# Reading a nanobody interface, edit by edit

The target is a DUF4974 domain-containing protein from Butyricimonas faecalis, possibly a single domain of it: MVYNEVEVPRGGEFDLILADGTTVWLNAGSKLRYPVEFVGKERRVFLEGEAYFAVAKDAGMPFRVEILQQTVEVLGTEFNVSGYTDEATIYTTLVTGKVKVATDSGENMILAPGEQSMLDCRDGHLDKREVDVEKVIAWKKGMFILEEQTLEQIMQKFARWYDMEIVYRDKELKDIVFKGVVPRYAELGEVLNILEKTNEVKFDIEERTVIVFK

The starting binder is a 125-residue nanobody: EVQLLESGGGLVQPGGSLRLSCAASGRPFSSFIIGWFRQAPGKGREFVATITNVIGTTYYGDSVKGRFTISRDNSKNTAYLQMNSLRAEDTAVYYCAAAVILINPNNMGSDVDYWGQGTQVTVSS

Here is the predicted structure of the unmutated complex.
């Protein structure tokens, strides 16, 4: 079987159409390995990072996304999956259809639209919750939605999208929780200024490094 | 209980090749990012290579880039380090390492959750 690979650098994004008509949107710092043609009994792709899938319907040939220690199985659904090697949790969020999530350790669950699975990479525990799907897929629509996220989580997303490094002068700053919406295509300084207006944190930009302090 | 077992070390002449193997047990192999480190006599542990779970993104230390290749076969629960064009300065104990989360891909050391016991590689004329 012949494979293609797509590597999306930090600061980039990419979308493509697979041999079966499935459309995949890849976020910054993501990698996808996929066969040139789907042959045999399944459609299997390999992912690192974050991607949105609109999978072409084919009940006779399941579509599987293998990401770290998790496999996502669908027949024809729309879903988002996020599993970066530098993060502790793999998220799978179902938009339409049905998704089965399975772990290498043998746990599995089925998601309904509006549900998100969370796989803790350290202990292998698989859990799920209801989420607002529009907030999860906002990145695909050009927005960062900062609902109930810590500064550390937010800055990891910015680090990938703006291709930068983050330095915290005080580790307690990582735990600050923010609310709001910022445009993904705005300049970094503009976005950081929005966060500074809360008077909880300050930023200094030195080349490709953002220094976070009080 | 996660255990890592290295094999394939030995004595080889300069310019020669060796392939090291690392077998993991206790958890499915795809749970781990795998790395190789080495420690020469009287020196600290040096990063050699890292390979990610499934995609297999690789990172190499500057001293081995172009000569060593890390690979993995998840179906056999094994990772490999192919060492070509060996030099006397490659003489060391080589350690397999496994991590669940990789913060520092170019120096995996602080991310390592499990270490192997090591296998000796000696490059001598």
């Amino acid at each position: 079987m012949v494979y293609n690979e797509v590597e999306v650098p930090r600061g980039g994004e990419f979308d493509l159409i697979l041999a079966d008509g499935t459309t995949v949107w890849l976020n910054a710092g993501s990698k996808l390995r996929y066969p040139v043609e789907f042959v045999g009994k399944e459609r299997r792709v390999f992912l690192e990072g974050e991607a949105y899938f609109a999978v072409a319907k084919d009940a006779g040939m399941p579509f599987r996304v293998e990401i770290l220690q998790q496999t996502v199985e669908v027949l024809g659904t729309e879903f988002n999956v996020s599993g970066y090697t530098d993060e502790a949790t793999i998220y799978t969020t179902l938009v339409t259809g049905k998704v089965k999530v399975a772990t290498d350790s043998g746990e599995n669950m089925i998601l309904a639209p509006g549900e998100q699975s969370m796989l803790d990479c350290r202990d292998g525990h698989l859990d799920k919750r209801e989420v607002d799907v529009e907030k999860v897929i906002a990145w695909k629509k050009g927005m960062f939605i900062l609902e109930e996220q810590t500064l550390e989580q937010i800055m990891q997303k910015f680090a990938r999208w703006y291709d930068m490094e983050i330095v915290y002068r005080d580790k307690e700053l990582k735990d600050i929780v923010f609310k709001g919406v910022v445009p993904r295509y705005a300049e970094l300084g503009e976005v950081l200024n929005i966060l500074e207006k809360t008077n909880e944190v300050k930023f200094d930009i030195e080349e490709r490094t953002v220094i976070v302090f009080k | 209980e996660v255990q890592l077992l290295e094999s394939g070390g030995g004595l080889v002449q300069p310019g020669g090749s060796l392939r090291l193997s690392c077998a993991a047990s206790g958890r499915p192999f795809s749970s781990f990012i795998i790395g190789w480190f080495r420690q020469a006599p009287g020196k600290g542990r040096e990063f050699v290579a890292t390979i990610t779970n499934v995609i297999g993104t690789t990172y190499y230390g500057d001293s081995v880039k172009g000569r060593f290749t890390i690979s993995r076969d998840n179906s056999k629960n094994t990772a490999y380090l192919q060492m070509n064009s060996l030099r006397a300065e490659d003489t060391a104990v080589y350690y397999c390492a496994a991590a669940v989360i990789l913060i520092n891909p170019n120096n995996m050391g602080s991310d390592v959750d499990y270490w192997g016991q090591g296998t000796q590689v000696t490059v001598s004329s």

The site spans target strands carrying Lys31, Arg33, Phe46, Glu48 and Glu66, and loops carrying Leu68, Gln69, Thr85 to Ala88, Asp104, Ser105, Cys121 and Arg122. All three binder CDR loops touch it. Numbering is sequential along each chain and follows no antibody scheme.

Every structure and binding outcome here is computed, and none has been tested experimentally. Each mutant is compared with the template, meaning the best design so far.

## 1. V54K

Binder Val54, in CDR2, rests against target Phe46 and Leu68, and its backbone hydrogen-bonds to Arg33. What happens when it becomes a long, positive lysine?

Result: The mutant is predicted to bind much more tightly and becomes the template. Lys54 forms salt bridges with target Glu66 and Asp104, packs against Glu66 and Leu68, and hydrogen-bonds to the backbones of Leu68 and Gln70. Elsewhere, binder Pro28 gains contact with target Ser105, while binder Asp113 loses its salt bridge to target Arg122. Lysine probably succeeds by reaching acids and backbone oxygens that valine cannot satisfy.

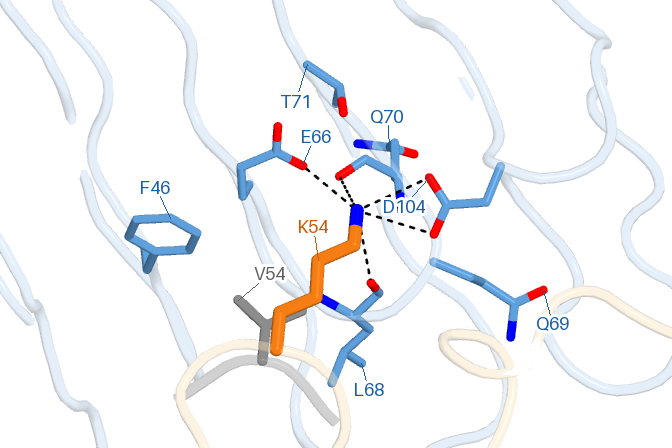
V54K among target Phe46, Glu66, Leu68, Gln70 and Asp104, with the old side chain gray, the new one orange and the target blue. Each close-up shows one of several predicted models, with close polar atoms joined by dashes; the text counts only contacts that most of the models share.

## 2. P28R

In CDR1, binder Pro28 lies against target Asp104 and Ser105. How does arginine fare beside that acid?

Result: Computed binding goes down. Arg28 touches Asp104 without forming a salt bridge, and the Ser105 contact disappears. Binder Arg27 also loses its hydrogen bond to the backbone of target Cys121. Proline's rigid ring may help hold the loop in shape.

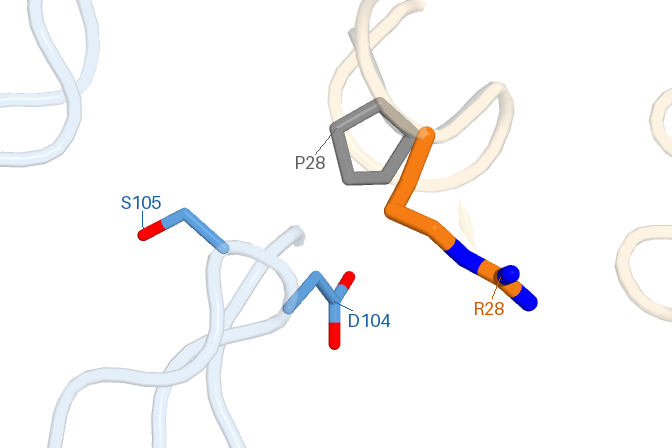
P28R beside target Asp104 and Ser105.

## 3. I34M + K54V

Binder Ile34, in CDR1, has no lasting target contact, while Lys54 bridges target Glu66 and Asp104. What follows from methionine at 34 and valine at 54?

Result: The pair is predicted to be deleterious. Met34 also makes no stable contact. Val54 packs against target Phe46, Glu66 and Leu68 but lacks lysine's polar bonds. Binder Asp113 regains its salt bridge and Thr57 packs against target Lys31, without making up the difference. Given the first mutant, losing lysine is the likely cause, though I34M is never tested alone.

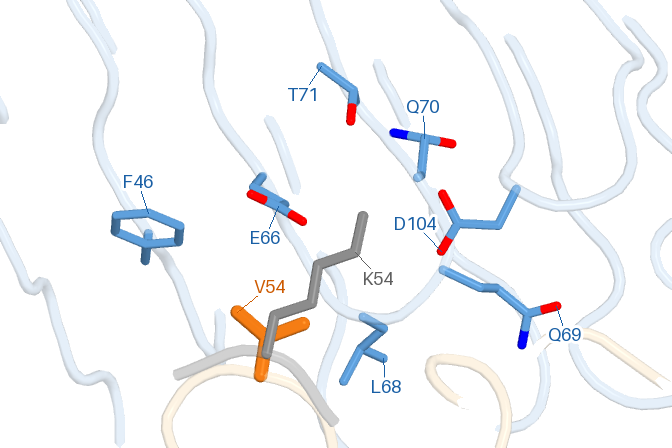
K54V with target Phe46, Glu66, Leu68 and Asp104.

## 4. I33F + L102Y

Binder Ile33 in CDR1 packs against target Thr85, and Leu102 in CDR3 makes a backbone-to-backbone hydrogen bond with the same residue. What do two aromatic rings do here?

Result: The calculation strongly disfavors this mutant. It yields no reliable bound structure, so there are no new contacts to interpret. Crowding around Thr85 is plausible, but the two edits cannot be judged separately.

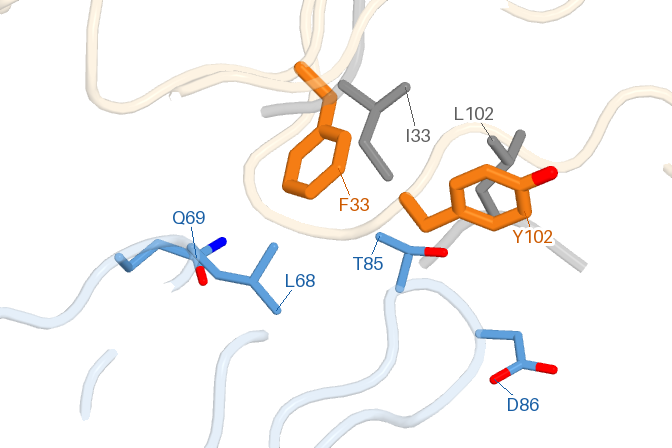
I33F + L102Y near target Leu68, Gln69, Thr85 and Asp86.

## 5. P28T

Binder Pro28 touches target Asp104 and Ser105. How does a small, polar threonine compare?

Result: This mutant is predicted to bind more weakly. Thr28 keeps only the Asp104 contact, and binder Arg27 and Lys54 lose their hydrogen bonds to the backbones of target Cys121 and Gln70, respectively. Both a long and a short replacement give up Ser105, suggesting that proline's particular shape matters.

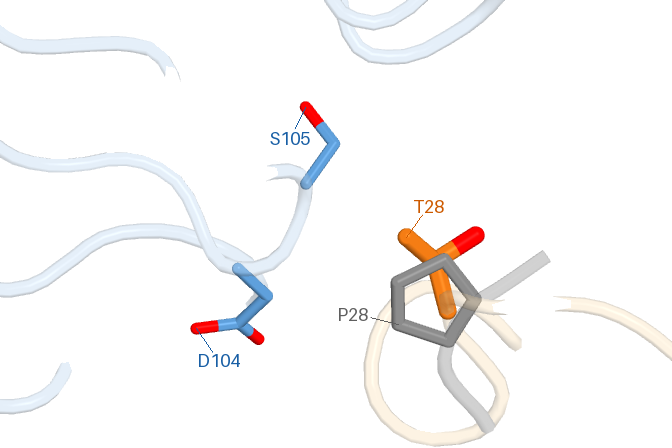
P28T next to target Asp104 and Ser105.

## 6. I101L

Binder Ile101, in CDR3, packs against target Asp86, Glu87, Ala88 and Arg122. Does it matter if the side chain's branch moves, as in leucine?

Result: The edit is predicted to be neutral, and the template keeps isoleucine. Leu101 retains Glu87 and Ala88 but lets go of Asp86 and Arg122. Those lost contacts apparently contribute little, and either aliphatic shape seems to fit.

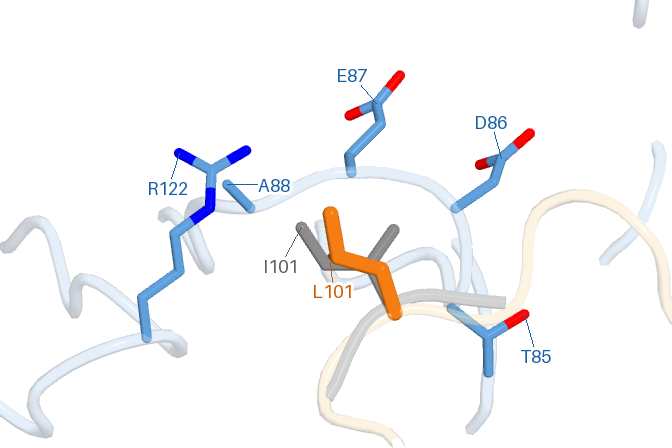
I101L against target Asp86, Glu87, Ala88 and Arg122.

## 7. K54R

Binder Lys54 pairs with target Glu66 and Asp104 and bonds to the backbones of Leu68 and Gln70. What changes with arginine, which carries the same charge?

Result: Computed binding falls. Arg54 keeps both salt bridges, the packing and the Leu68 hydrogen bond, and binder Asp113 recovers its salt bridge, but the Gln70 bond is missing. Arginine's broad, flat tip probably suits this cluster of oxygens less well than lysine's compact amino group.

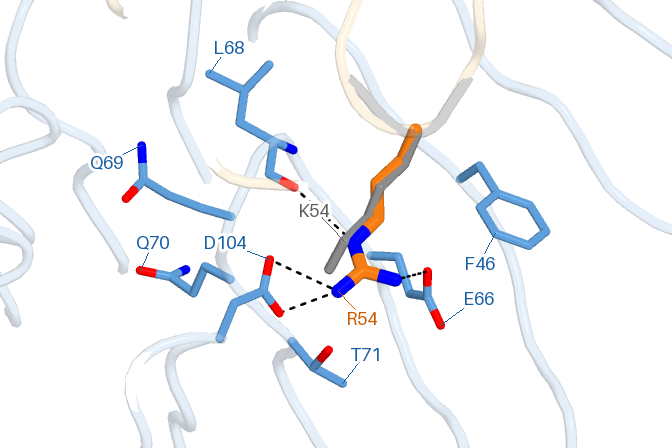
K54R among target Glu66, Leu68, Gln70 and Asp104.

## 8. S30G

Binder Ser30, in CDR1, hydrogen-bonds to target Asp104. What is the effect of removing its side chain?

Result: The edit is predicted to be harmful. Gly30 only grazes target Leu68, Gln69 and Asp104, and binder Lys54 loses its bond to Gln70. The serine hydroxyl may help organize the spot where CDR1 and CDR2 meet the same aspartate.

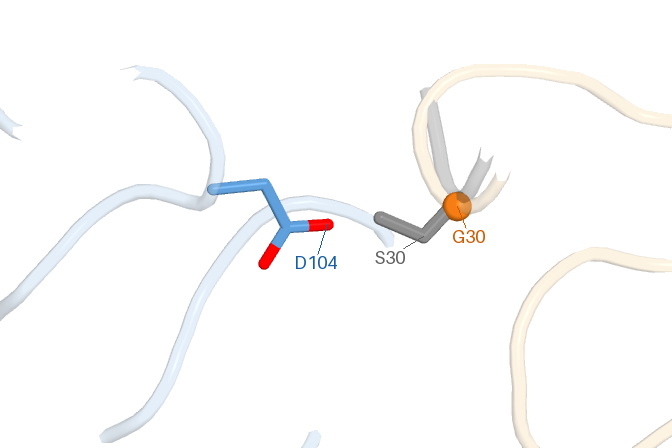
S30G beside target Asp104.

## 9. S30H

Histidine is larger than serine and can also donate a hydrogen bond. How does it perform in place of binder Ser30, facing target Asp104?

Result: Computed binding drops sharply. His30 does bond to Asp104 and packs against it, but binder Pro28 loses both Asp104 and Ser105, and Lys54 loses Gln70. The ring seems to preserve one bond at the cost of displacing its neighbors.

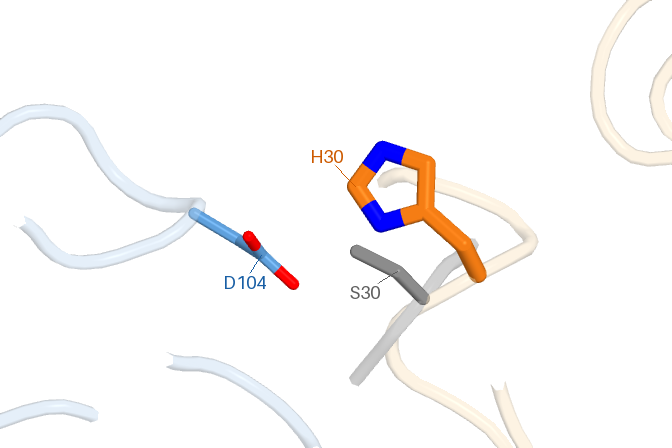
S30H facing target Asp104.

## 10. L102W

Binder Leu102 holds target Thr85 through a hydrogen bond between their backbones. What does tryptophan do at such a position?

Result: The mutant is predicted to bind far more weakly. Yet the backbone bond survives, and binder Asp113 regains its salt bridge to target Arg122. The contacts do not explain the loss, though the bulky ring might disturb the shape of CDR3.

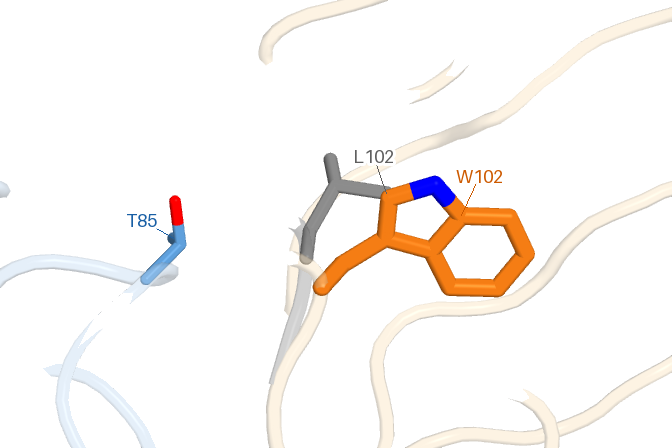
L102W near target Thr85.

## 11. S30D

Binder Ser30 donates a hydrogen bond to target Asp104. Aspartate is also short and polar, so how does it compare?

Result: This edit is predicted to be strongly deleterious. Asp30 puts a negative charge close to Asp104, and the two probably repel. Binder Pro28 loses target Ser105, Lys54 loses Gln70, and Ile103 loses Asp86. Together, the replacements at 30 suggest a need for a small, uncharged donor.

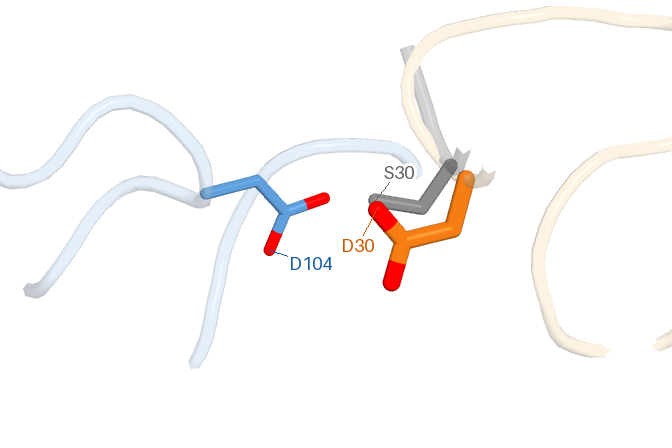
S30D alongside target Asp104.

## 12. L102P

Binder Leu102 bonds to target Thr85 through its main chain. What happens with proline, whose side chain closes onto that main chain?

Result: The mutant is heavily disfavored by the calculation, which finds no dependable binding arrangement. Proline lacks an amide hydrogen and restricts the backbone, so it may disrupt the pairing with Thr85. That cannot be the whole story at 102, since tryptophan keeps the bond and also fares badly.

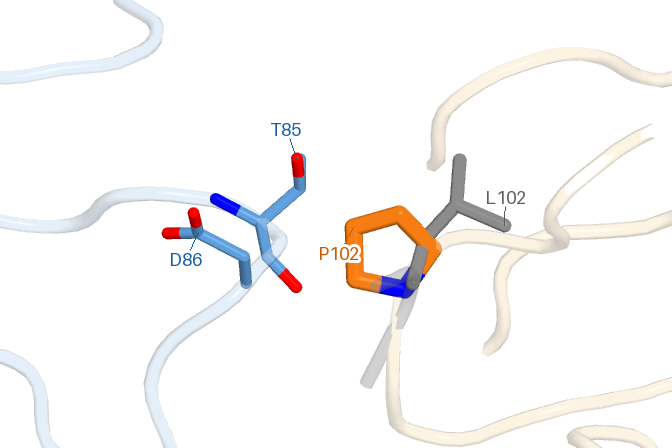
L102P overlaid on the template's pose, with target Thr85 and Asp86.

## 13. V100F

Binder Val100, in CDR3, sits against target Cys121 and Arg122. How is a phenylalanine ring received here?

Result: The edit is predicted to be beneficial, and Phe100 joins Lys54 in the template. It packs against the same residues, probably covering them more fully. Binder Asp113 regains its salt bridge to Arg122, while Arg27 loses its bond to Cys121. The bridge alone is an unlikely explanation, because it also returns in disfavored mutants.

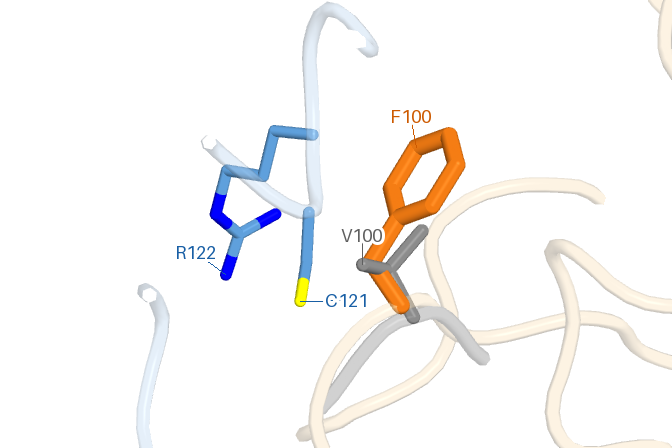
V100F against target Cys121 and Arg122.

## 14. F100Y + L102Y

Binder Phe100 packs against target Cys121 and Arg122, and Leu102 pairs with the backbone of Thr85. What if both become tyrosine?

Result: Computed binding goes down steeply, and no trustworthy complex emerges. Suspicion falls on L102Y, which this mutant shares with mutant 4, especially as tryptophan is also disfavored there. Still, neither tyrosine is tested alone, so the effect of a hydroxyl at 100 remains open.

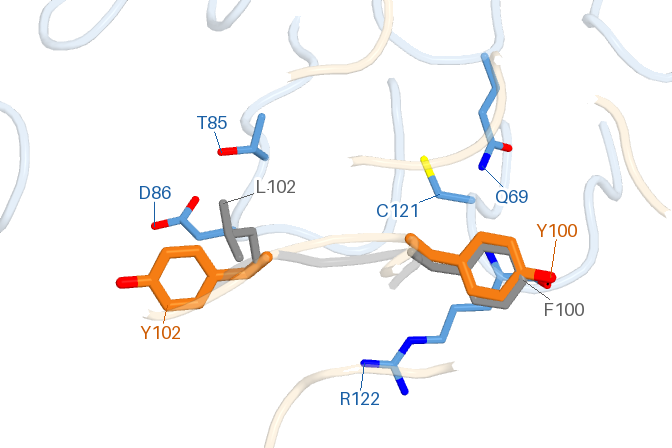
F100Y + L102Y near target Thr85, Asp86, Cys121 and Arg122.

## 15. S31A + I103R

Binder Ser31 in CDR1 only brushes target Gln69, and Ile103 in CDR3 packs against target Asp86. What comes of alanine at 31 together with arginine at 103?

Result: The pair is predicted to be helpful, and both edits enter the template. Ala31 packs against Gln69. Arg103 still packs against Asp86, without a salt bridge, and lies near the like charge of target Arg122. A closer fit at Gln69 or general attraction to the acidic Asp86 and Glu87 could contribute, but neither edit can claim the credit alone.

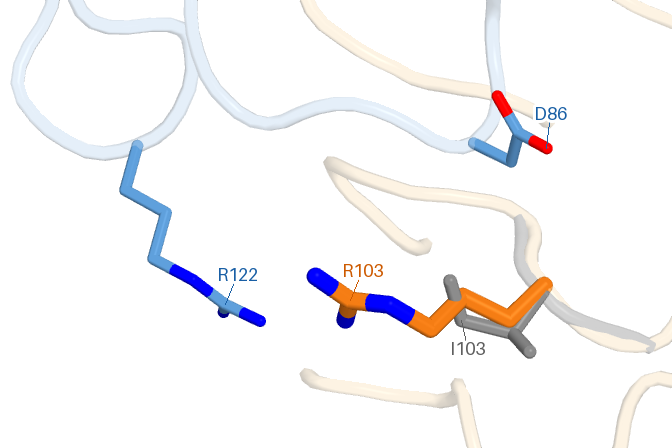
I103R with target Asp86 and Arg122.

## 16. T52E

Binder Thr52, in CDR2, hydrogen-bonds to target Glu48 and packs against Glu48 and Thr85. With target Lys31 also nearby, what does glutamate do?

Result: The mutant is predicted to bind much more weakly. Glu52 forms a salt bridge with Lys31, but gives up threonine's contacts and brings its negative charge close to Glu48. The repulsion and lost fit probably outweigh the new ion pair.

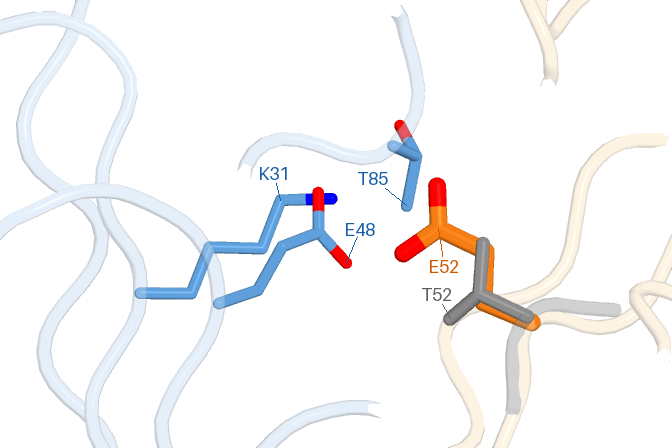
T52E among target Lys31, Glu48 and Thr85.

## What this target wants from a binder

The best design is mutant 15, carrying S31A + V54K + V100F + I103R. It has a confidently modelled interface and is predicted to bind much more tightly than the starting nanobody.

Its sequence is: EVQLLESGGGLVQPGGSLRLSCAASGRPFSAFIIGWFRQAPGKGREFVATITNKIGTTYYGDSVKGRFTISRDNSKNTAYLQMNSLRAEDTAVYYCAAAFILRNPNNMGSDVDYWGQGTQVTVSS

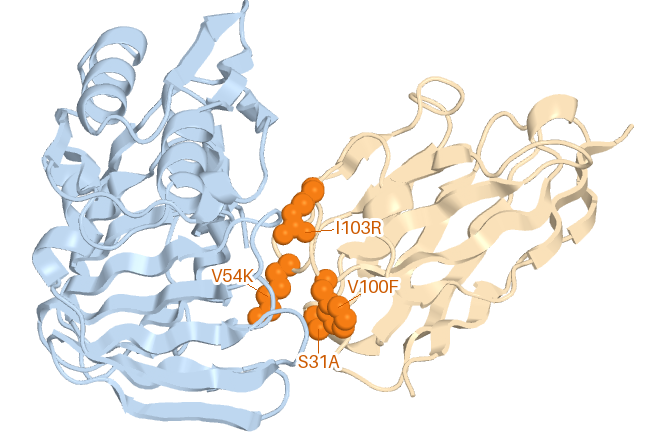
The final complex, with the target pale blue, the binder pale orange and the side chains that differ from the start shown as orange spheres.

In CDR2, the predictions favor lysine at binder position 54, ahead of arginine or valine, to engage target Glu66, Asp104 and the nearby backbone. They prefer threonine to glutamate at 52, facing target Glu48. Binder Ile55 and Thr57 also contact the strands around target Lys31 and Glu48, although neither is varied.

In CDR1, they favor rigid Pro28 and small, uncharged Ser30 beside target Asp104. Binder Ala31, against target Gln69, is supported only in combination with Arg103.

In CDR3, they favor phenylalanine at 100 over target Cys121 and Arg122, accept isoleucine or leucine at 101, and keep leucine at 102, paired with the backbone of target Thr85.

They disfavor acids facing target Asp104 or Glu48, histidine or glycine at binder position 30, and proline or, apparently, large aromatics at 102. A new salt bridge or a preserved hydrogen bond seems to help only when the side chain also suits its neighbors.